Designing a nanobody against a Devosiaceae lysozyme inhibitor domain

An aspartate sits at the start of a short loop in our target, a C-type lysozyme inhibitor domain-containing protein from Devosiaceae. Beside it lie strands bearing leucine and valine, and a longer, acidic loop completes the site.

The target sequence is: MRHFHALPLAAAALLITTGLSHAQATTGASLSLTLESAGDIERRIVTYQCEDEQALSVQYVNAAPNFLAIVPVDGVNHVFATTISASGARYVSGPYEWWSHQGEGTLRDLMQDEDAEPLATCTEVSNTP

The starting nanobody is: QVQLVESGGGLVQAGGSLRLSCAASGNTGRVDIAGWYRQTPGSQRELVATINAGGKLDAGNTNYVDSVKGRFTISGDNAKNTVYLQMSSLKPEDTAVYYCNLRIRVSITKPRKDYWGQGTQVTVSS

Co-folded model of the target and the binder:
């Protein structure tokens, strides 16, 4: 009586480590939007001087029924959309509110108390005496 | 720069109370958000409580993780540049290292900066 020994069962978890050729995942993406309007389309950049001696450039896009303001917040451009307002133009993006009225602009964080100081209080530069 | 020093941690029996303090020093600027986080070994740091201060540590909307609502209170003292966490009805599950965080806005045109303390140990015995 002789047993045949089949020596290799390569029951492999064959760990093929080809190395991490994968670089760190890229962050960031871009998206383009086309806005259509049955009426006129306007696009303006308005420069503001703010109380902290900073200049703030706001891009307004008027393409009815869409009314947008591109406002930099903490070094990042945010797209603000118009919202209901009793006076002036009020725009919102996440927790932020941009309110434009008679050559003045105010940026607020709506998650803060109503009597909190605005993030920025600004005056349109082209509105000089 | 900004330095944060936590204090008030320690060992306490279940059902007990502790008050954590976080004193900020340096050029603190406008503290936009103040918060307390906690971490246990082997886990990610989790949010406990925040104040959306907007430059006033003693004001602003507060937010809490569900597990601490009604037991913990975050508050601040503007004059002392200090943030507090009053902890009551403590449970063994509250055992962790507690970290203070301040998010500071220097300018609306630049990113906000996060500052962290070194942490203070809270241990709740059953």
């Amino acid at each position: 009586m002789r047993h045949f020994h089949a020596l290799p069962l390569a029951a492999a978890a064959l760990l093929i480590t080809t190395g991490l050729s994968h670089a760190q995942a890229t962050t960031g993406a871009s998206l383009s939007l086309t806005l259509e309007s049955a009426g006129d389309i306007e696009r303006r950049i308005v420069t503001y001087q703010c109380e902290d001696e900073q200049a703030l450039s706001v891009q307004y896009v008027n393409a009815a029924p869409n009314f947008l303001a591109i406002v930099p917040v903490d070094g990042v451009n945010h797209v603000f959309a118009t919202t209901i307002s009793a006076s002036g133009a009020r725009y919102v993006s996440g927790p932020y509110e941009w309110w434009s009225h008679q050559g003045e602009g105010t940026l607020r964080d709506l998650m803060q108390d109503e009597d909190a100081e605005p993030l920025a209080t600004c005056t349109e530069v082209s509105n000089t005496p | 720069q900004v330095q944060l020093v936590e204090s008030g941690g320690g060992l306490v029996q279940a059902g007990g109370s502790l008050r954590l303090s976080c004193a900020a020093s340096g050029n603190t600027g406008r503290v936009d958000i103040a918060g307390w986080y906690r971490q246990t070994p082997g886990s990610q740091r989790e949010l406990v409580a925040t104040i959306n201060a907007g430059g006033k540590l003693d004001a602003g909307n507060t937010n809490y993780v569900d597990s601490v609502k009604g037991r913990f209170t975050i508050s601040g003292d503007n004059a002392k540049n200090t943030v507090y966490l009053q902890m009551s009805s403590l449970k063994p599950e509250d055992t962790a290292v507690y970290y203070c965080n301040l998010r500071i806005r220097v300018s609306i045109t630049k990113p906000r900066k996060d500052y962290w303390g070194q942490g203070t140990q809270v241990t709740v015995s059953s």

At the outset, the binder's CDR3 loop pairs Arg105 and Arg112 with that aspartate, Asp74, and rests Ile108 against the hydrophobic strands. Arg30, in CDR1, hydrogen-bonds to the target's long loop. Each variant is built on the best design so far, the incumbent, and compared with it. Nothing here is measured: the structures are predicted, and every verdict on binding reflects a model's assessment of the interface.

What happens when CDR2 takes a swap of glycine 54 to glutamate? Predicted affinity falls, and the starting design stays. The glycine only grazes the target's Gln112, while the variant cannot be placed reliably. Repulsion from the acidic loop is a plausible cause.

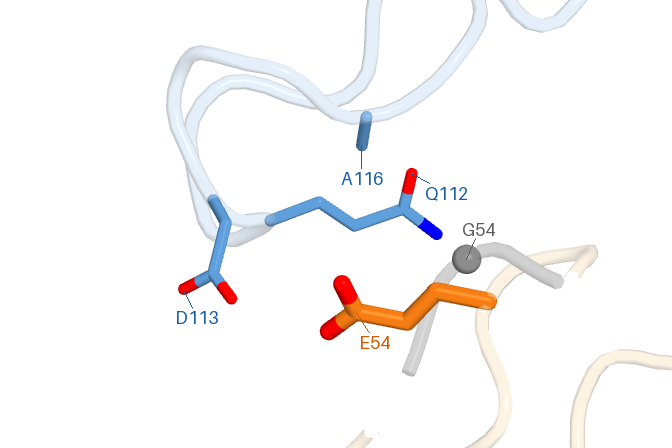
Glycine 54 to glutamate, with the old residue in gray, the new in orange, and the target's Gln112, Asp113 and Ala116 in blue. Here and below, any dashes link polar atoms that lie close in one sampled model; the description keeps to bonds found in a majority of the models.

How about alanine 53 to serine together with arginine 105 to tryptophan? This variant is expected to be a stronger binder and becomes the incumbent. Position 105 gives up its salt bridge to the target's Asp74, but the tryptophan lies against Val73, Asp74 and Leu119. Ser53 brushes the target's Gln112, where alanine has no regular partner. A broad ring probably suits this partly hydrophobic surface, though neither swap is tested alone.

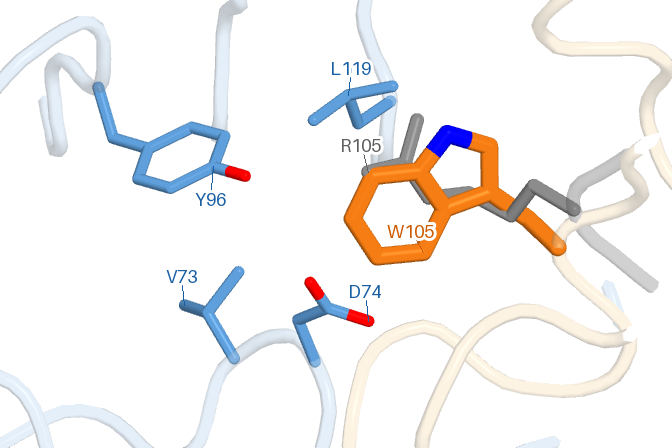
Arginine 105 to tryptophan, with the target's Val73, Asp74, Tyr96 and Leu119.

What follows from arginine 30 to methionine, tryptophan 105 to methionine and lysine 110 to asparagine? Predicted affinity falls sharply, and the swaps are dropped. No dependable complex emerges. Methionine cannot reproduce Arg30's salt bridge to the target's Glu117 or Trp105's flat face, so either loss could matter. Lys110, in CDR3, has little contact to lose.

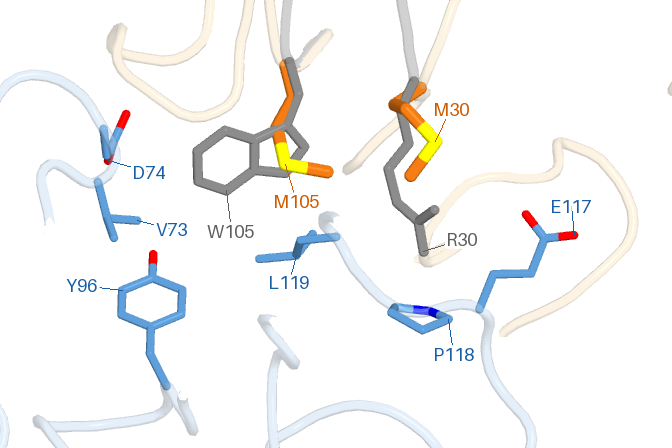
Tryptophan 105 and arginine 30 to methionine, overlaid on the earlier pose near the target's Val73, Asp74, Glu117 and Leu119.

And glycine 54 to arginine with leucine 57 to lysine? Predicted affinity is about the same, so the incumbent stays. Both CDR2 swaps bring positive charge toward the acidic loop, but Arg54 only skims the target's Ala116 and Glu117, and Lys57 its Asp115. That is hardly more contact than the old residues make.

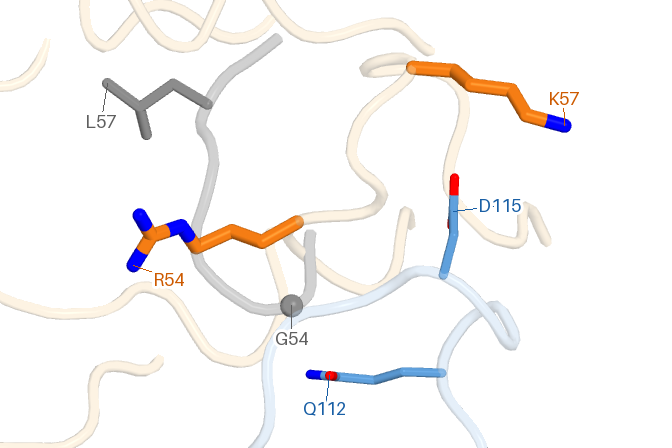
Glycine 54 to arginine and leucine 57 to lysine, with the target's Gln112 and Asp115.

How does the design take serine 53 to isoleucine, lysine 56 to asparagine and arginine 112 to alanine? It is expected to be a much weaker binder, and is set aside. Its position on the target becomes uncertain. Ser53 and Lys56 make only glancing contact in the incumbent, so the likeliest culprit is losing the salt bridge from the binder's Arg112 to the target's Asp74.

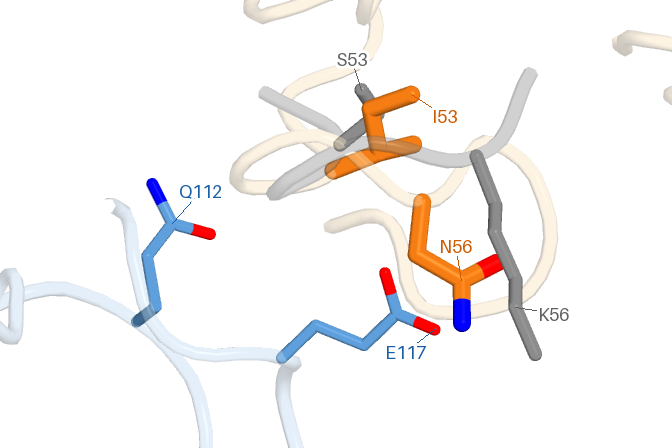
Lysine 56 to asparagine and serine 53 to isoleucine, overlaid on the earlier pose near the target's Gln112 and Glu117.

What of arginine 30 to serine plus serine 107 to arginine? A steep fall in predicted affinity leaves the incumbent in place. With no trustworthy structure, we can only infer why. Serine may be too short to reach the backbone of the target's Glu117 and Pro118 as Arg30 does, while arginine may not fit where Ser107 hydrogen-bonds to the target's Gln54.

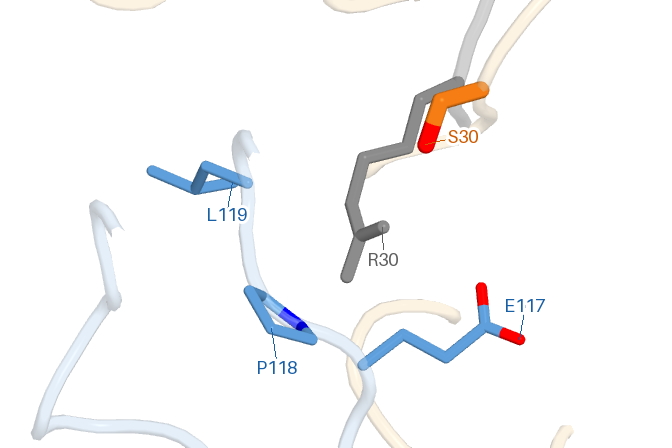
Arginine 30 to serine, overlaid on the earlier pose near the target's Glu117, Pro118 and Leu119.

Where do arginine 30 to phenylalanine, lysine 110 to serine and proline 111 to tyrosine lead? Predicted affinity falls a long way, and none is kept. The variant finds no convincing fit. Phenylalanine's ring cannot donate Arg30's hydrogen bonds, and replacing Pro111, which rests on the target's Gly75, may also reshape CDR3.

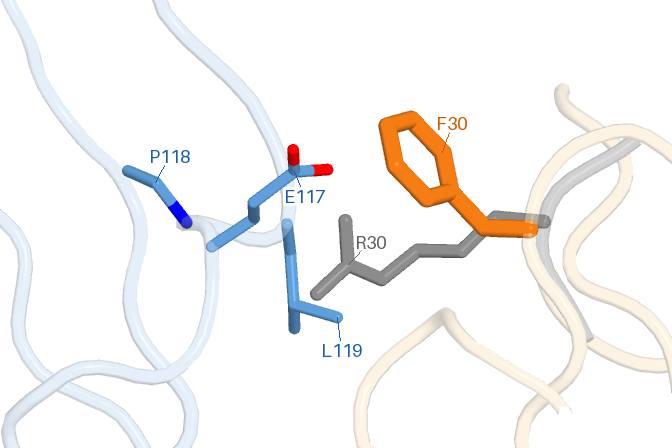
Arginine 30 to phenylalanine, overlaid on the earlier pose near the target's Glu117, Pro118 and Leu119.

What about asparagine 52 to arginine, glycine 54 to arginine and lysine 110 to isoleucine? Predicted affinity rises, and all three carry forward. Position 52 loses its hydrogen bond to the target's Gln112, but Arg54 now meets the target's Asp113 through a salt bridge and a backbone hydrogen bond. Ile110 stays as peripheral as the lysine. Since Arg54 brings no gain in its earlier pairing, its value seems to depend on the accompanying swaps.

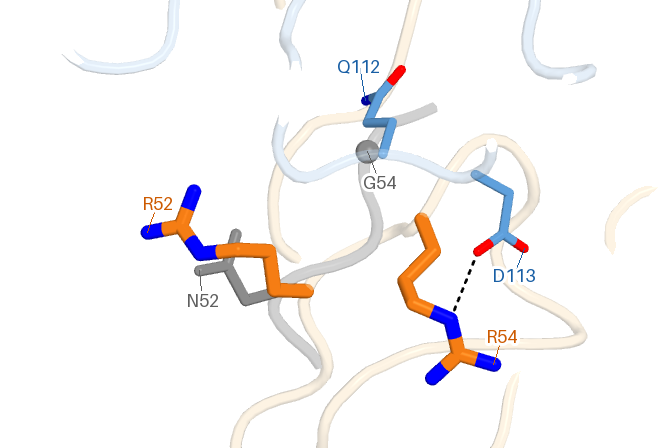
Glycine 54 and asparagine 52 to arginine, with the old binder overlaid on the new pose near the target's Gln112 and Asp113.

How do arginine 54 to histidine and isoleucine 108 to glutamine fare? The variant is expected to be a far weaker binder and is discarded. It has no reliable placement. Mostly neutral histidine is a poor salt-bridge partner for the target's Asp113, and glutamine puts a polar amide where Ile108 nestles among the target's Leu56, Leu107, Leu119 and Ala120. Either could be responsible.

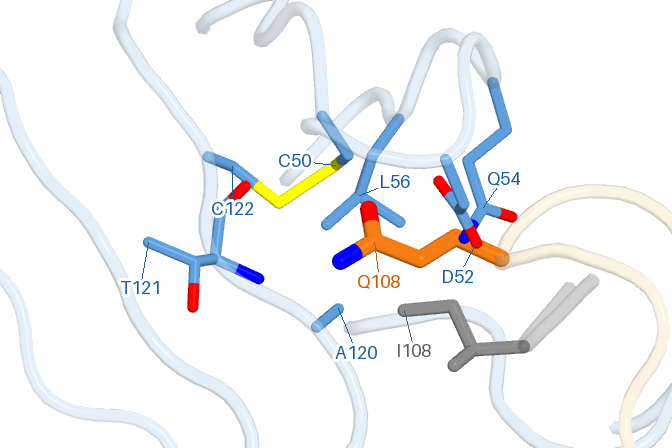
Isoleucine 108 to glutamine, overlaid on the earlier pose near the target's Gln54, Leu56 and Ala120.

What does leucine 57 to lysine do on its own? Predicted affinity rises, making this the incumbent. Where leucine has no lasting contact, Lys57 hydrogen-bonds through its backbone to the target's Asp113. Its neighbors adjust too: Arg52 meets the target's Met111, Ser53 bonds to its Gln112, and Arg54's salt bridge moves from Asp113 to Asp115. The gain may therefore come from CDR2 settling differently along the loop.

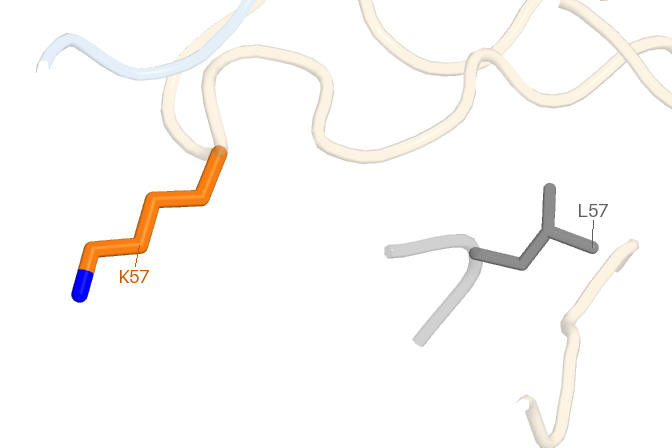
Leucine 57 to lysine, with the old binder overlaid on the new pose.

And proline 111 to arginine? Predicted affinity falls steeply, so proline stays. Arginine still touches the target's Gly75, but the binder's Ile108 loses its hold on the target's Leu56, Leu107 and Asp74 backbone, with Ile110 taking over some of those contacts. Proline's rigid ring apparently keeps CDR3 in register.

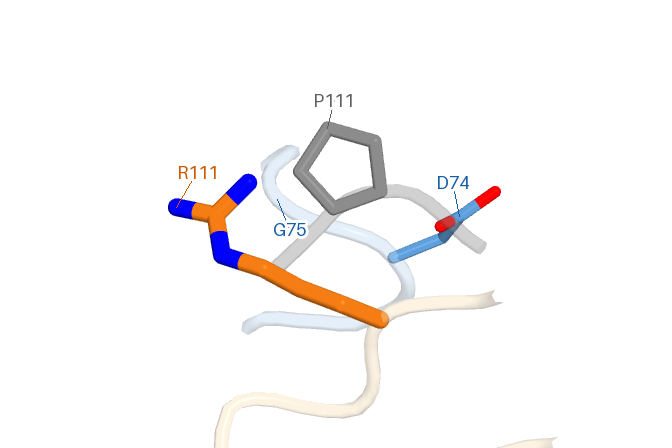
Proline 111 to arginine, with the target's Asp74 and Gly75.

What if the swap is proline 111 to methionine? This too is expected to be a much weaker binder, and is dropped. The proline's contact with the target's Gly75 gives way to an uncertain complex. Methionine is uncharged, which strengthens the case that loop shape is what matters here.

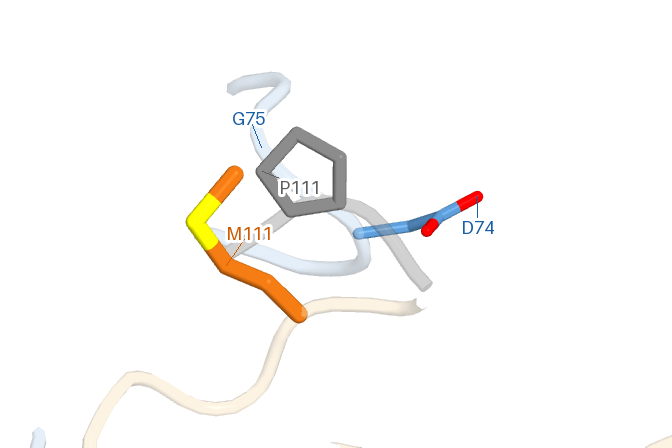
Proline 111 to methionine, overlaid on the earlier pose near the target's Asp74 and Gly75.

How does isoleucine 108 to tyrosine turn out? Predicted affinity falls heavily, and isoleucine remains. The variant cannot be docked with confidence. The target's leucine-lined patch probably accommodates a compact, nonpolar side chain better than a long ring tipped with a hydroxyl.

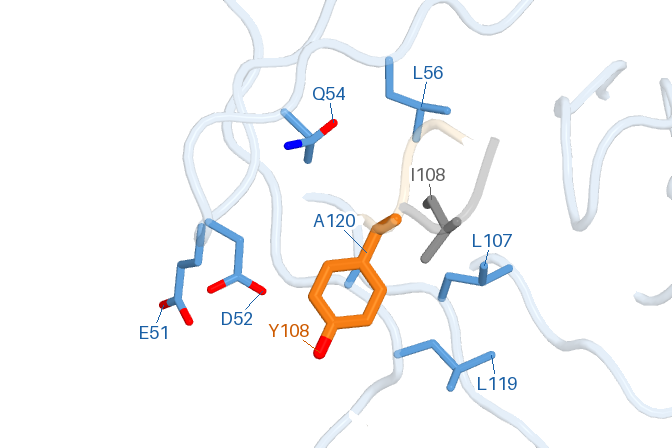
Isoleucine 108 to tyrosine, overlaid on the earlier pose near the target's Leu56, Leu107, Leu119 and Ala120.

What comes of arginine 54 to tryptophan? A far weaker binder is expected, so the incumbent holds. Arginine lies along the target's Gln112 and Ala116 and pairs with Asp115, whereas tryptophan finds no steady partner. The binder's Arg30, Ser53 and Lys56 also lose hydrogen bonds to the long loop, suggesting that the disturbance spreads.

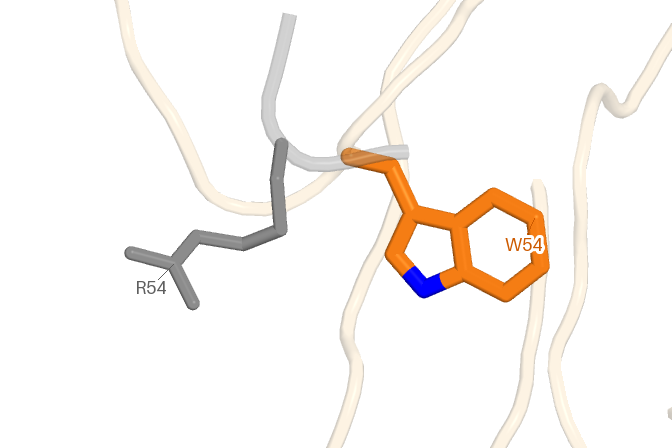
Arginine 54 to tryptophan, with the old binder overlaid on the new pose.

How about arginine 30 to histidine? Predicted affinity falls sharply, and the swap is rejected. Arg30 hydrogen-bonds to the target's Gln112 and the backbone of Glu117 and Pro118 while leaning on Leu119. The variant yields no clear arrangement, but histidine is probably too short to span those partners. This time the cost belongs to position 30 alone.

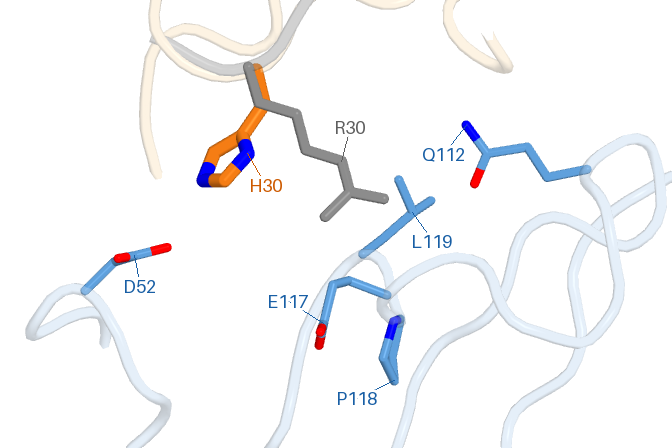
Arginine 30 to histidine, overlaid on the earlier pose near the target's Gln112, Glu117, Pro118 and Leu119.

What does lysine 57 to phenylalanine bring? It brings a large fall in predicted affinity, so lysine stays. The backbone bond to the target's Asp113 disappears, along with the links from the binder's Arg30, Arg52 and Arg54 to the target's Gln112, Met111 and Asp115, respectively. Phenylalanine has the same backbone atoms, so the effect is presumably indirect, through how CDR2 sits.

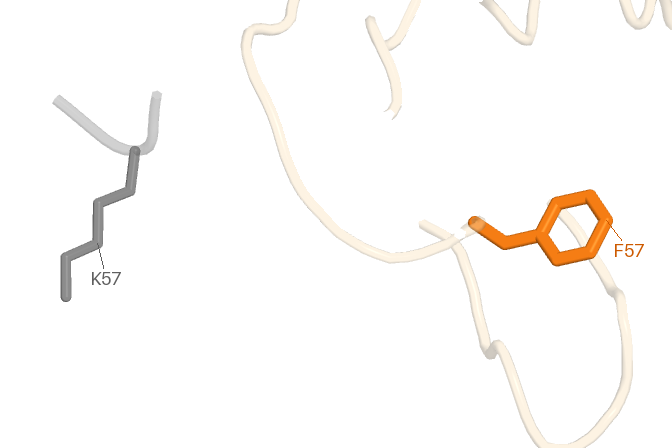
Lysine 57 to phenylalanine, with the old binder overlaid on the new pose.

What if isoleucine 108 to tyrosine comes with threonine 109 to phenylalanine? The variant is expected to be a much weaker binder and is not kept. In the incumbent, Thr109 touches the target's Pro72 and shares a backbone hydrogen bond with Gly75, while the variant has no credible fit. Tyr108 is damaging by itself, so the phenylalanine's part is unknown.

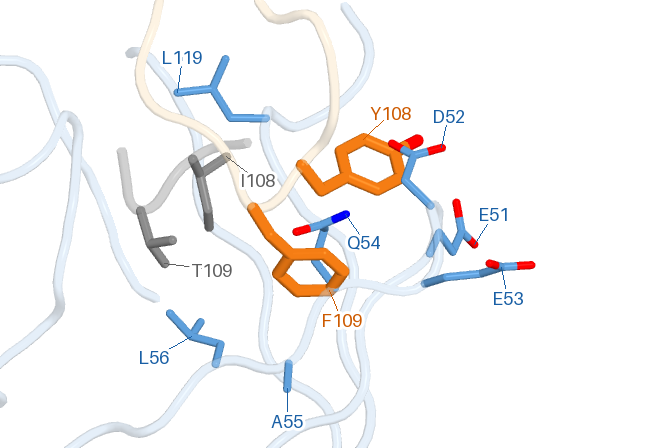
Isoleucine 108 to tyrosine and threonine 109 to phenylalanine, overlaid on the earlier pose near the target's Gln54, Ala55, Leu56 and Leu119.

And arginine 54 to tyrosine, lysine 56 to asparagine and isoleucine 110 to threonine? Predicted affinity falls far below the incumbent's. Neither new CDR2 residue holds the target, whereas Arg54 pairs with its Asp115 and Lys56 runs along its Leu110, Met111 and Gln112. The binder's position 110 remains marginal, which points toward the CDR2 swaps without separating them.

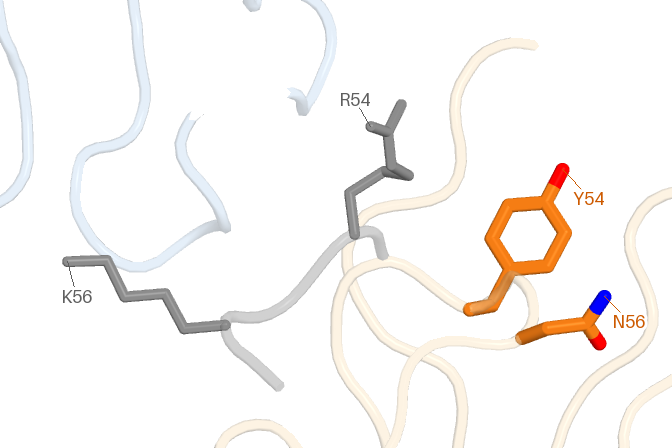
Arginine 54 to tyrosine and lysine 56 to asparagine, with the old binder overlaid on the new pose.

The best design overall carries Arg52, Ser53, Arg54, Lys57, Trp105 and Ile110. It is expected to be a much stronger binder than the start, though its modelled interface is only moderately certain.

Its sequence is: QVQLVESGGGLVQAGGSLRLSCAASGNTGRVDIAGWYRQTPGSQRELVATIRSRGKKDAGNTNYVDSVKGRFTISGDNAKNTVYLQMSSLKPEDTAVYYCNLRIWVSITIPRKDYWGQGTQVTVSS

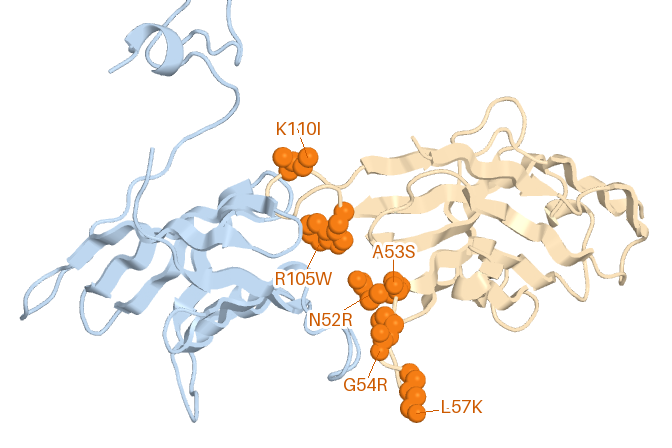
The final complex, with the target in pale blue, the binder in pale orange and the side chains that differ from the start as orange spheres.

On the target's strands and short loop, the predictions favor a compact hydrophobic side chain at binder position 108, with proline at 111 apparently keeping it in place. Tryptophan at 105 and arginine at 112 suit the surface around the target's Asp74, although that evidence comes from combined swaps.

Along the long acidic loop, they favor the reach and hydrogen bonding of arginine at binder position 30, and a positively charged CDR2 with arginine at 54 and lysine at 57. Added charge alone does not seem sufficient, since that pair pays off only with Arg52 and Ile110 also present. The swaps to avoid are those that put an acidic or aromatic residue at 54, phenylalanine at 57, or a bulky or polar residue at 108, and those that remove Arg30 or Pro111.